Designing a minibinder against YceD

The target is YceD, the large ribosomal RNA subunit accumulation protein of Pseudomonadota, and the sequence used may be one domain of it.

Target sequence: MSTRLPIEVNPFRLIEQRRELDGEFPINRFSRIADLLADNEGVIEATLSFGKNELNLPSIHGHLTGQLQLICQRCMKSCIYIIDHPIDLVMVTSDEAAERLQGSHETYLVEEGRIFLQDFVEDEILLNIPQMVMHDQCDPARPLIEALPETVSQTLDDEKENPFAVLQNLKKPGNLN

Starting binder: QSRRYREIDEFKEEVREELKKAPPEIKPQIENILKILKHAPKMKRWPRMIEVNKERLEVLKSQ

Structure prediction before any mutation:
């Protein structure tokens, strides 16, 4: 059952209570990833369990699922990226504490005893966006091609509209520039 | 000014310099790093954000 998630929480209280939270975050409310998206429709689902980890450190465990419509770096059109990420973070209250745990644990800085769940989720998304986003197959975004058709190819390819659309870039060399 | 802001600003300048030198086919990916880094000072995971984006930059540079 998805419940409405609180906007902000005191994670240390939830850890004491061993709380579990389950809910959704509308993607159109994520302002920091907006520039990376082709479309902001949909939600990210989150399950978050607050408690102590195996070393008795205050922690959040959980999972994010959903989809993002990113921008394919080849064709510049929408490309779906599937989010399916575990969360395993130790709560710390200072940058110095985060540094001491670096290498052994992933940490999340808690300032003033609170975290904003939307920012928390968006941080994890930003850390996991893939480096190269491309469809398996697509054509590069190209300027208008000025190829003059060959007579035979034009006849065969012209029956609907442009042949294969992209189709020679004769204002420039036949290469991408 | 905290160590957080100094480290982020130094890395952002490194990314900007690499953007100037980069071939056109990877410039958009380097620009995405800058888009992410503009939010880094407010991120509660800023050290990891720096680490991840340094790795991203190095992979892009090796192409």
């Amino acid at each position: 059952m998805s419940t409405r998630l609180p906007i902000e929480v005191n994670p240390f209280r939830l850890i004491e209570q061993r709380r579990e939270l389950d809910g959704e975050f509308p993607i159109n409310r994520f302002s920091r990833i907006a520039d990376l998206l082709a479309d902001n429709e949909g939600v990210i689902e989150a399950t978050l369990s607050f408690g102590k980890n195996e070393l008795n450190l205050p922690s959040i465990h959980g999972h994010l699922t959903g989809q993002l419509q990113l921008i394919c770096q080849r064709c510049m059109k929408s490309c779906i990226y599937i989010i399916d990420h575990p969360i395993d973070l130790v709560m710390v209250t200072s940058d110095e504490a985060a540094e001491r745990l670096q290498g052994s644990h992933e940490t999340y800085l808690v300032e003033e005893g609170r975290i904003f769940l939307q920012d928390f989720v968006e941080d994890e998304i930003l850390l996991n966006i893939p480096q190269m986003v491309m469809h398996d197959q697509c054509d590069p975004a190209r300027p208008l091609i000025e190829a003059l058709p060959e007579t035979v190819s034009q006849t065969l390819d012209d029956e609907k509209e442009n042949p294969f659309a992209v189709l020679q870039n004769l204002k420039k060399p036949g290469n991408l520039n | 000014q905290s160590r957080r802001y100094r480290e982020i600003d130094e890395f952002k300048e490194e990314v900007r310099e690499e953007l100037k030198k980069a071939p056109p086919e990877i410039k958009p990916q380097i620009e995405n790093i800058l888009k992410i880094l503009k939010h880094a000072p407010k991120m509660k995971r800023w050290p990891r954000m720096i680490e991840v984006n340094k790795e991203r930059l190095e992979v892009l540079k090796s192409q």

The site combines an acidic stretch (target Asp95, Glu99, Glu106, Glu111, Asp123 and Glu124), a hydrophobic patch around Tyr108, Leu126 and Leu127, and a loop running from Ile129 to Met134. The 63-residue binder has three helices, with a short loop joining helices 2 and 3. All structures and binding effects here are inferred by computation, and none has been observed experimentally. Mutations always refer to the binder, and each design is built on and compared with the running best.

Design 1. We begin with N32L+P47F. Asn32, in helix 2, lies against target Leu36, while Pro47, in helix 3, has no lasting contact. The pair is predicted to be beneficial and becomes the running best. Leu32 keeps the same neighbor, and Phe47 reaches target Asp95 and Glu99. Added buried surface or a steadier helix without proline could explain the gain, though the mutations are not tested separately.

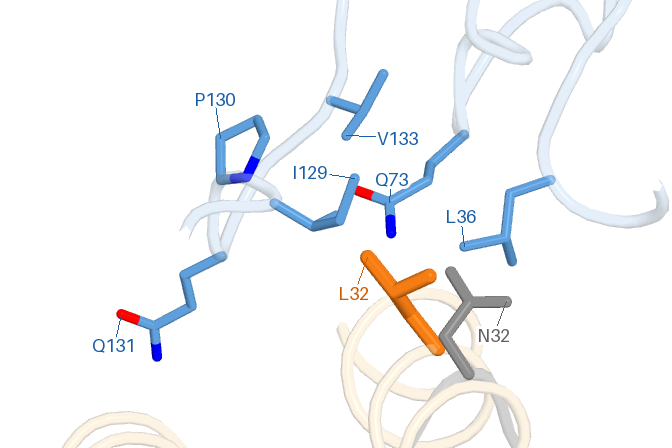
N32L near target Leu36, Ile129 and Val133, with the old side chain gray, the new one orange and target residues blue. Dashes in these pictures mark polar contacts in a single prediction; the text counts only contacts that most of the models share.

Design 2. In E25A+R45K, Glu25 of helix 2 only grazes target Leu144. Arg45, in the loop, lies among target Leu89, Tyr108 and Leu127, forms salt bridges with Glu106 and Glu124, and hydrogen-bonds to the Thr107 backbone. The combination is predicted to be strongly deleterious. Ala25 falls out of contact, and Lys45 keeps the salt bridges but loses the backbone bond, suggesting that charge alone cannot replace arginine's branched guanidinium group.

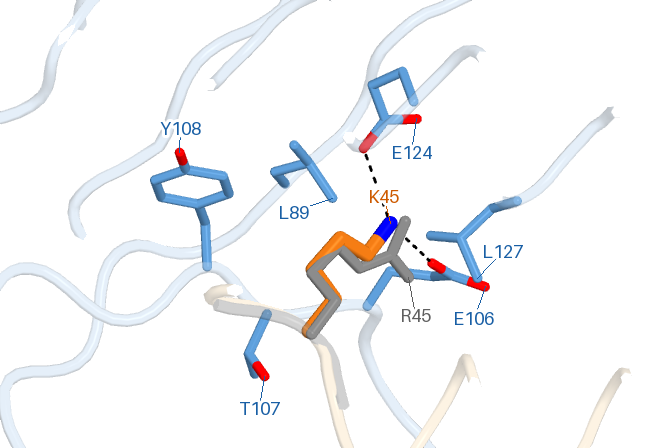
R45K among target Glu106, Thr107, Tyr108 and Glu124.

Design 3. R45Y+W46K replaces the same arginine and neighboring Trp46, which brushes target Asp95. The predicted effect is deleterious. Lys46 finds no partner, and Tyr45 fills the pocket without the salt bridges or the Thr107 bond. Binder Lys44 also loses its backbone pairing with target Leu109, so the whole loop probably sits less well.

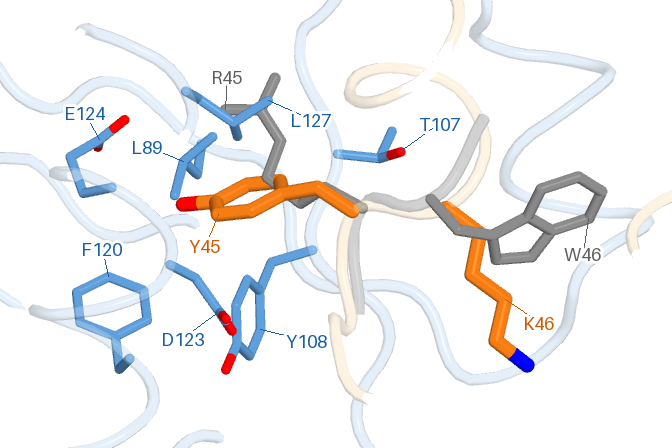
R45Y+W46K near target Leu89, Tyr108, Glu124 and Leu127.

Design 4. R45P+R48K changes Arg45 along with Arg48 of helix 3, which pairs with target Glu106 and rests on Leu127. This is predicted to be deleterious. Lys48 preserves both interactions, so suspicion falls on Pro45, which cannot bridge the target's acids. Binder Lys44 again loses its backbone pairing.

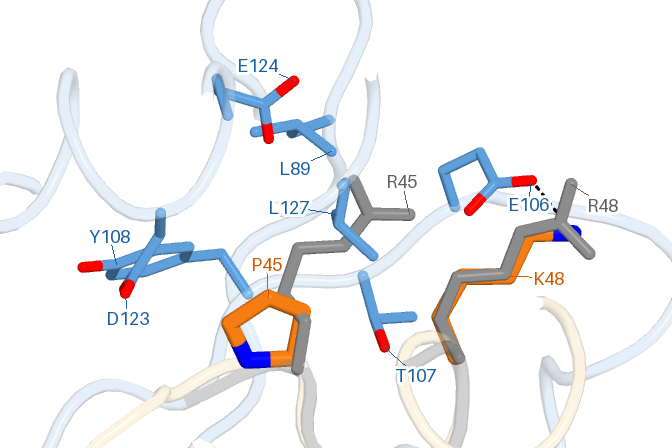
R45P+R48K near target Glu106, Tyr108, Asp123 and Leu127.

Design 5. R4L+I36F alters Arg4 in helix 1, salt-bridged to target Asp95, and Ile36 in helix 2, which touches target Ile129. The prediction is strongly deleterious. Leu4 leaves the interface, while Phe36 lies against target Leu36 and Leu126 instead. The lost ion pair, the bulkier ring or both could be responsible.

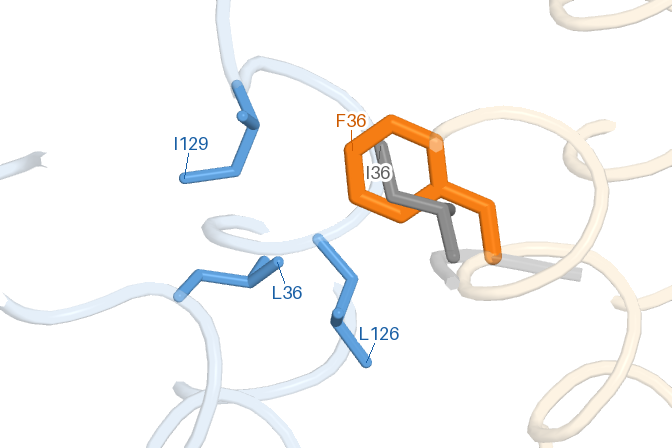
I36F beside target Leu36, Leu126 and Ile129.

Design 6. Both mutations in R56T+S62T lie in helix 3. Arg56 hydrogen-bonds to the target backbone at Leu127 and Ile129 and contacts Gln131, whereas Ser62 has no regular partner. Together they are predicted to be deleterious. Thr56 only skims Gln131, and Thr62 stays unengaged. The lost bonds may matter, as may placing two β-branched residues in a helix.

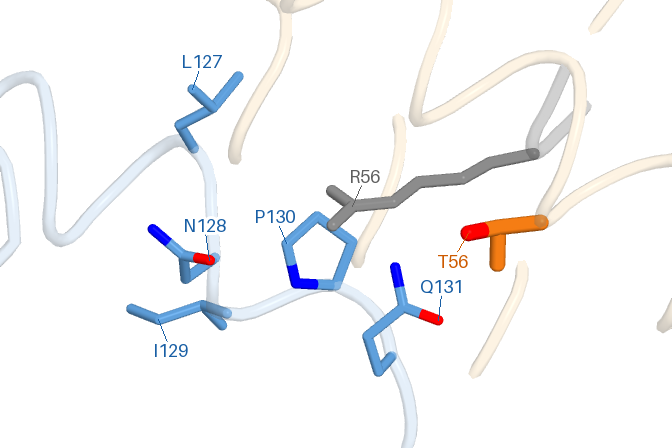
R56T beside target Leu127, Ile129 and Gln131.

Design 7. W46Y+R56A exchanges Trp46, at the fringe of target Asp95, and that same hydrogen-bonding Arg56. The pair is predicted to be beneficial and is carried forward as the running best. The binder shifts: Ala56 rests on target Gln131, Tyr46 makes no stable contact, and Arg45 gains target Asp123. Arg56's bonds therefore appear dispensable here. Alanine suits a helix better than threonine, but the contacts do not clearly explain the gain.

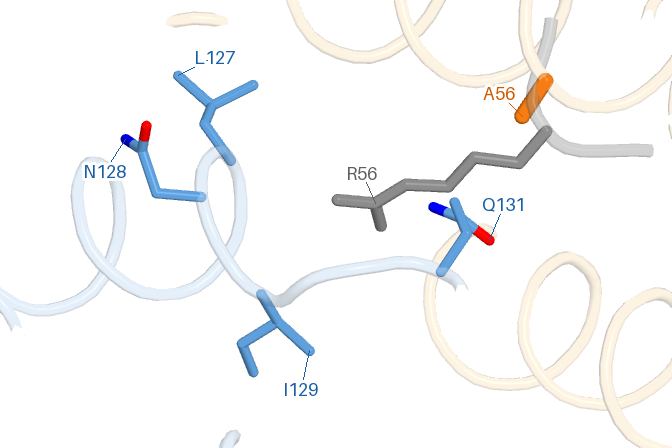
R56A beside target Leu127, Ile129 and Gln131.

Design 8. M43Y+R45I changes loop residue Met43, which lies on target Asp123 and Leu126, and Arg45 in its acid-lined pocket. The outcome is predicted to be strongly deleterious, and the binder can no longer be placed reliably. Isoleucine cannot supply arginine's polar bonds, and tyrosine may add crowding.

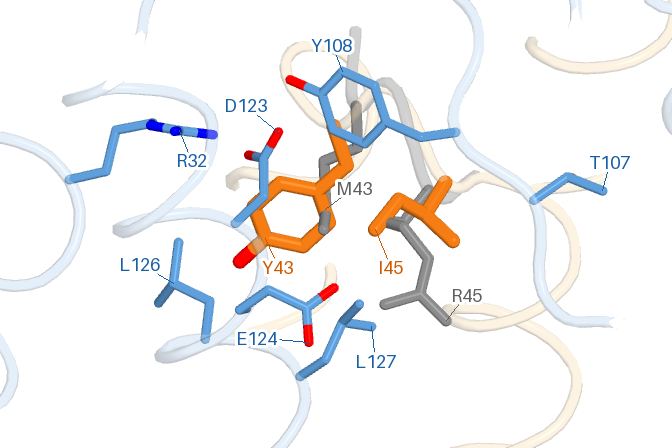
M43Y+R45I near target Tyr108, Asp123, Glu124 and Leu126.

Design 9. Q1M+P28K involves N-terminal Gln1 and Pro28 of helix 2, neither now in consistent contact with the target. The change is predicted to be neutral, so design 7 stays. Met1 grazes target Glu111 and Lys28 meets Met76, contacts that seem too peripheral to matter.

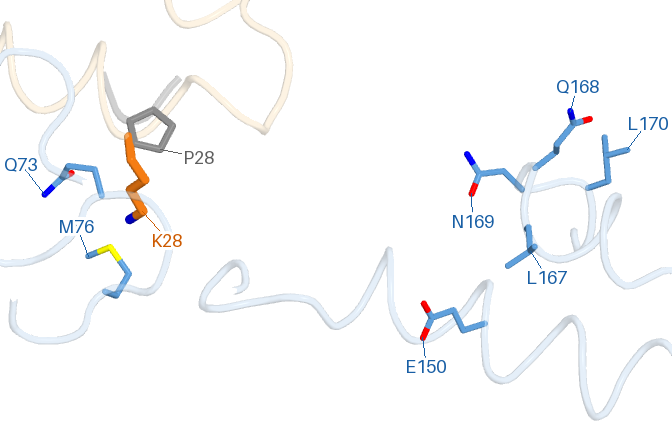
P28K near target Gln73 and Met76.

Design 10. I26R+M43N replaces Ile26, an unengaged residue of helix 2, and Met43, over target Asp123 and Leu126. Here the prediction is neutral, and the mutations are not kept. Arg26 remains off the interface. In a shifted pose, Asn43 gives up Leu126 but hydrogen-bonds to Asp123, plausibly an even trade.

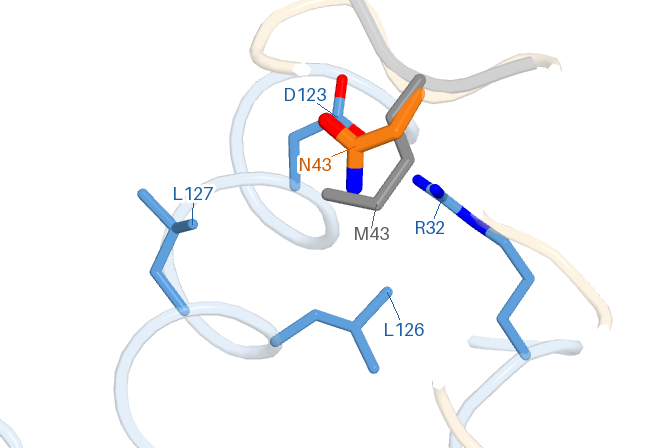
M43N beside target Asp123 and Leu126.

Design 11. Q29W+E31Q sits in helix 2, where Gln29 touches target Met132 and Glu31 has no partner. The pair is predicted to be deleterious. Trp29 spreads across target Gln73 and Met132 to Met134, Gln31 stays free, and binder Arg45 loses its packing against target Asp123. A broader footprint does not help here, and the contacts leave the reason unclear.

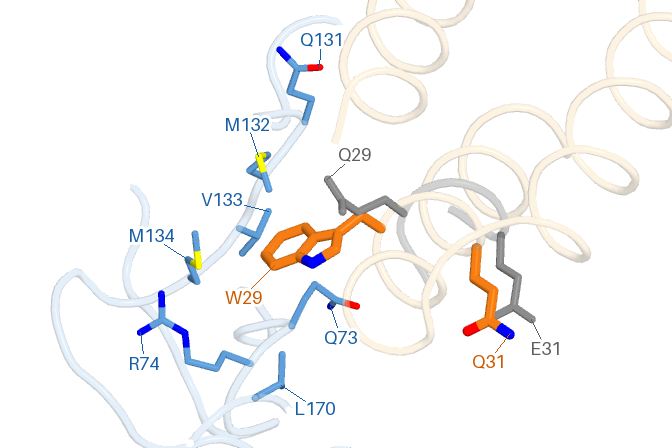
Q29W+E31Q near target Gln73, Met132, Val133 and Met134.

Design 12. M43D+V59I takes Met43 from target Asp123 and Leu126 and changes Val59, now out of contact in helix 3. A strongly deleterious effect is predicted. Ile59 gains nothing, while Asp43 brings a negative charge close to Asp123. The binder shifts, and its Lys44 lets go of target Tyr108 and Leu109. Since uncharged asparagine was tolerated, repulsion is the likely cause.

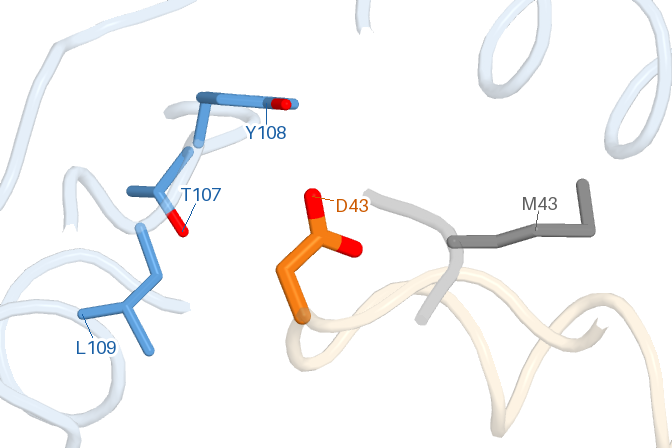
M43D with target Thr107, Tyr108 and Leu109, the old binder laid onto the new pose.

Design 13. R4P+A56F alters Arg4, paired with target Asp95, and Ala56, against target Gln131. This is predicted to be strongly deleterious. The salt bridge disappears, and Phe56 settles on target Pro130 as the binder moves. Losing Arg4 is shared with design 5, although proline may also disturb helix 1 and the ring may fit poorly.

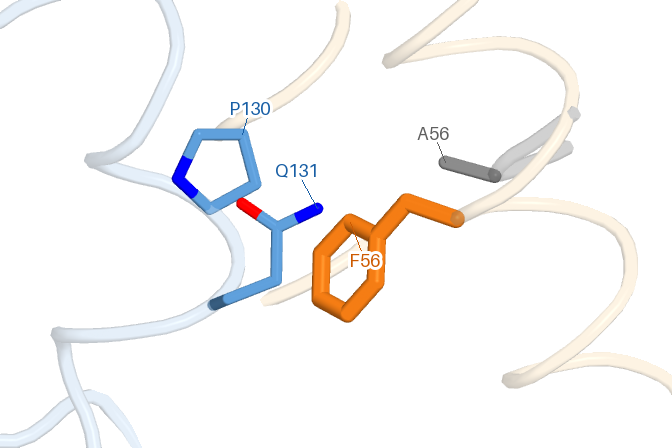
A56F beside target Pro130 and Gln131.

Design 14. M43Y+F47R changes Met43, on target Asp123 and Leu126, and Phe47, which covers target Asp95, Ala98 and Glu99. The predicted result is strongly deleterious. Tyr43 keeps methionine's neighbors, but Arg47 only brushes target Glu99 and Gln102. Despite its acids, this patch may prefer a flat ring to a positive charge, though Tyr43 could share the blame.

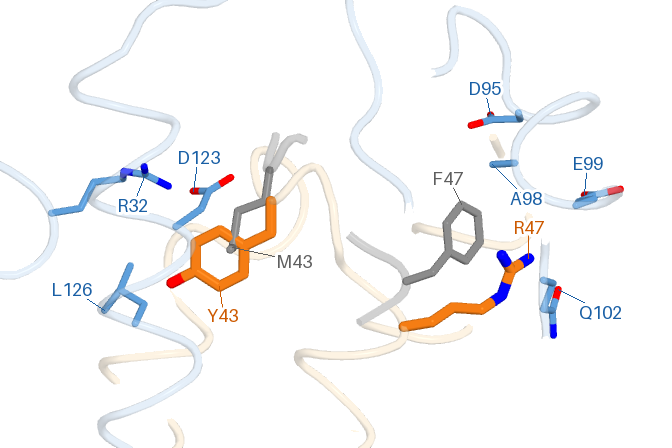
M43Y+F47R near target Asp95, Ala98, Glu99, Asp123 and Leu126.

Design 15. R45L+M49V replaces Arg45, held between target Glu106 and Glu124, and Met49 of helix 3, which spans target Leu126 and Leu127. Together they are predicted to be strongly deleterious. In a shifted pose, Leu45 occupies the pocket without polar bonds, and the shorter Val49 reaches only Leu127. Both losses probably contribute.

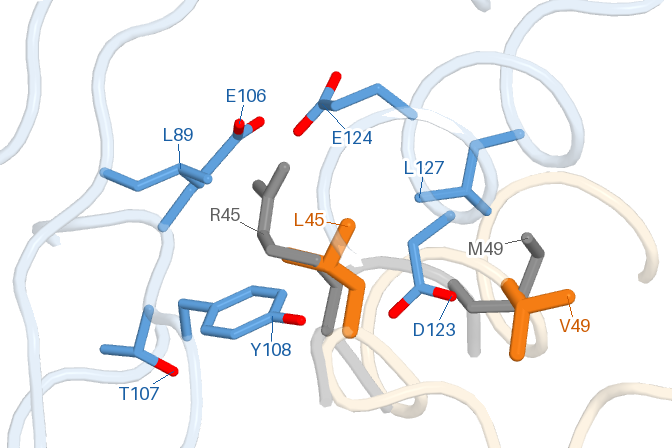
R45L+M49V near target Glu106, Tyr108, Glu124 and Leu127.

Design 16. E31W+R45E changes the unengaged Glu31 and the salt-bridging Arg45. The prediction is strongly deleterious. Trp31 finds no partner, the binder shifts, and Glu45 lands close to target Glu106 and Glu124, most likely turning attraction into repulsion.

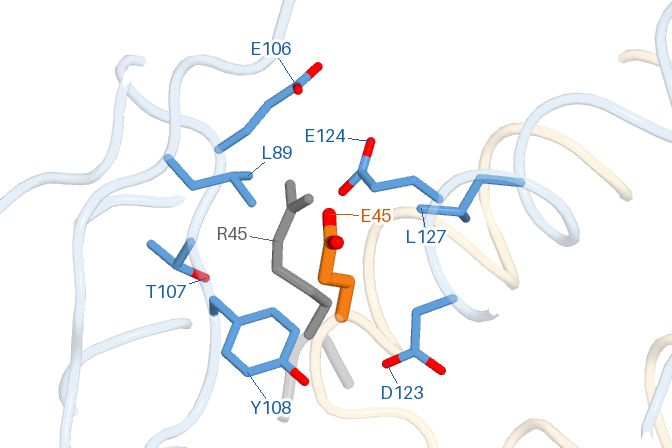
R45E among target Glu106, Tyr108 and Glu124.

Design 17. R3F+R48E acts on Arg3 of helix 1, paired with target Glu99, and Arg48, paired with target Glu106. The combination is predicted to be strongly deleterious, leaving no dependable binding arrangement. Neither replacement can form the original salt bridge, and Glu48 would presumably repel Glu106.

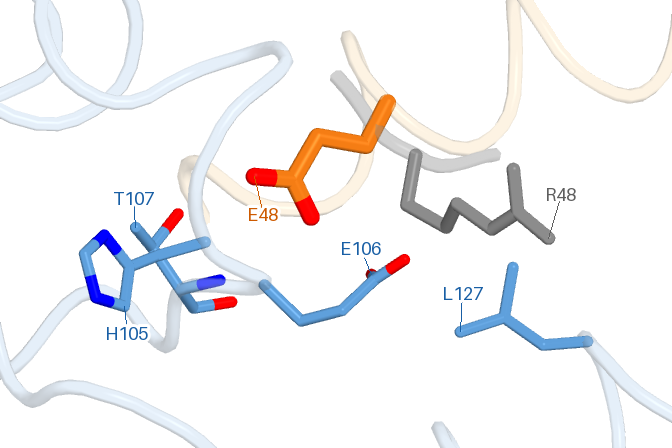
R48E near target Glu106 and Leu127, the variant laid onto the earlier design's pose.

Design 18. In L32E+K44I, Leu32 now touches target Gln131. Lys44, in the loop, lies along target Tyr108, pairs backbones with Leu109 and forms a salt bridge with Glu111. These mutations are predicted to be strongly deleterious, and the binder's placement becomes uncertain. Isoleucine cannot pair with Glu111, and Glu32 adds negative charge facing an acidic target, so either could be at fault.

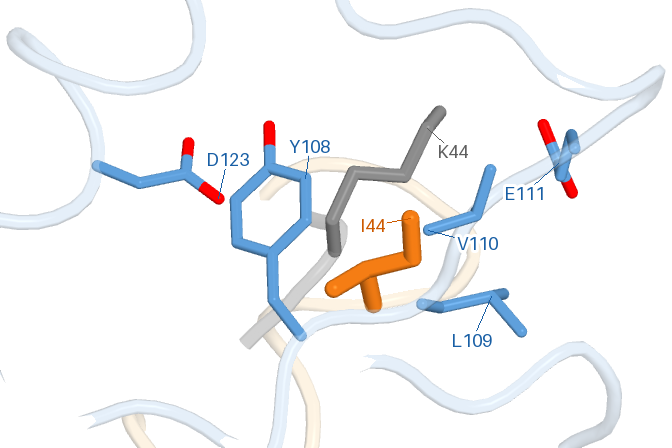
K44I near target Tyr108, Leu109 and Glu111, the variant laid onto the earlier design's pose.

Design 19. K27E+A56R changes Lys27, uninvolved in helix 2, and Ala56, against target Gln131. The pair is predicted to be beneficial and becomes the running best. Glu27 makes no contact, but in a shifted pose the restored Arg56 hydrogen-bonds to the target backbone at Ile129 and Pro130, and binder Gln29 to that of Val133. A better grip on this loop may explain the gain, though Glu27 could contribute indirectly.

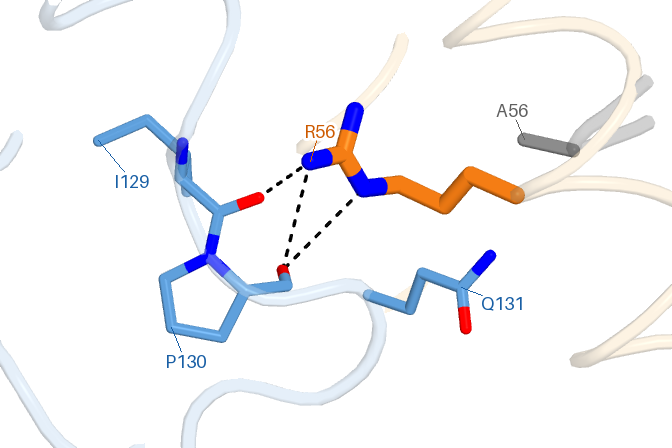
A56R beside target Ile129, Pro130 and Gln131.

Design 19 is the overall best, carrying K27E+N32L+W46Y+P47F relative to the start. It is predicted to bind far better than the starting binder, with a confidently modelled interface.

Final binder: QSRRYREIDEFKEEVREELKKAPPEIEPQIELILKILKHAPKMKRYFRMIEVNKERLEVLKSQ

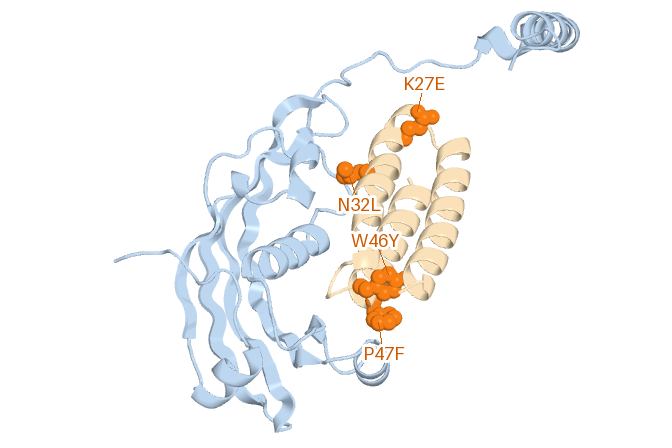
The final complex, with the target pale blue, the binder pale orange and side chains that differ from the start as orange spheres.

The predictions favor a binder that meets this target's acids with long, basic side chains. The clearest case is binder Arg45, which bridges target Glu106 and Glu124 and bonds to the Thr107 backbone: every design replacing it fares worse, even with lysine. Binder Lys44 supports it by pairing with target Leu109 and Glu111, while binder Arg3, Arg4 and Arg48 meet target Glu99, Asp95 and Glu106. Lysine can keep the contacts at position 48.

Around these charges, the predictions favor binder Phe47 over target Asp95 to Glu99, Met49 over target Leu126 and Leu127, and leucine at 32. Position 43 accepts methionine or asparagine. Position 56 accommodates alanine or arginine, with arginine able to bond to the target's loop backbone.

They disfavor acids at binder positions 43, 45 and 48, the loss of the basic anchors, and large aromatics at 29, 36, 43 and 56. Because every mutation came with a partner, the preferences seen repeatedly deserve the most trust.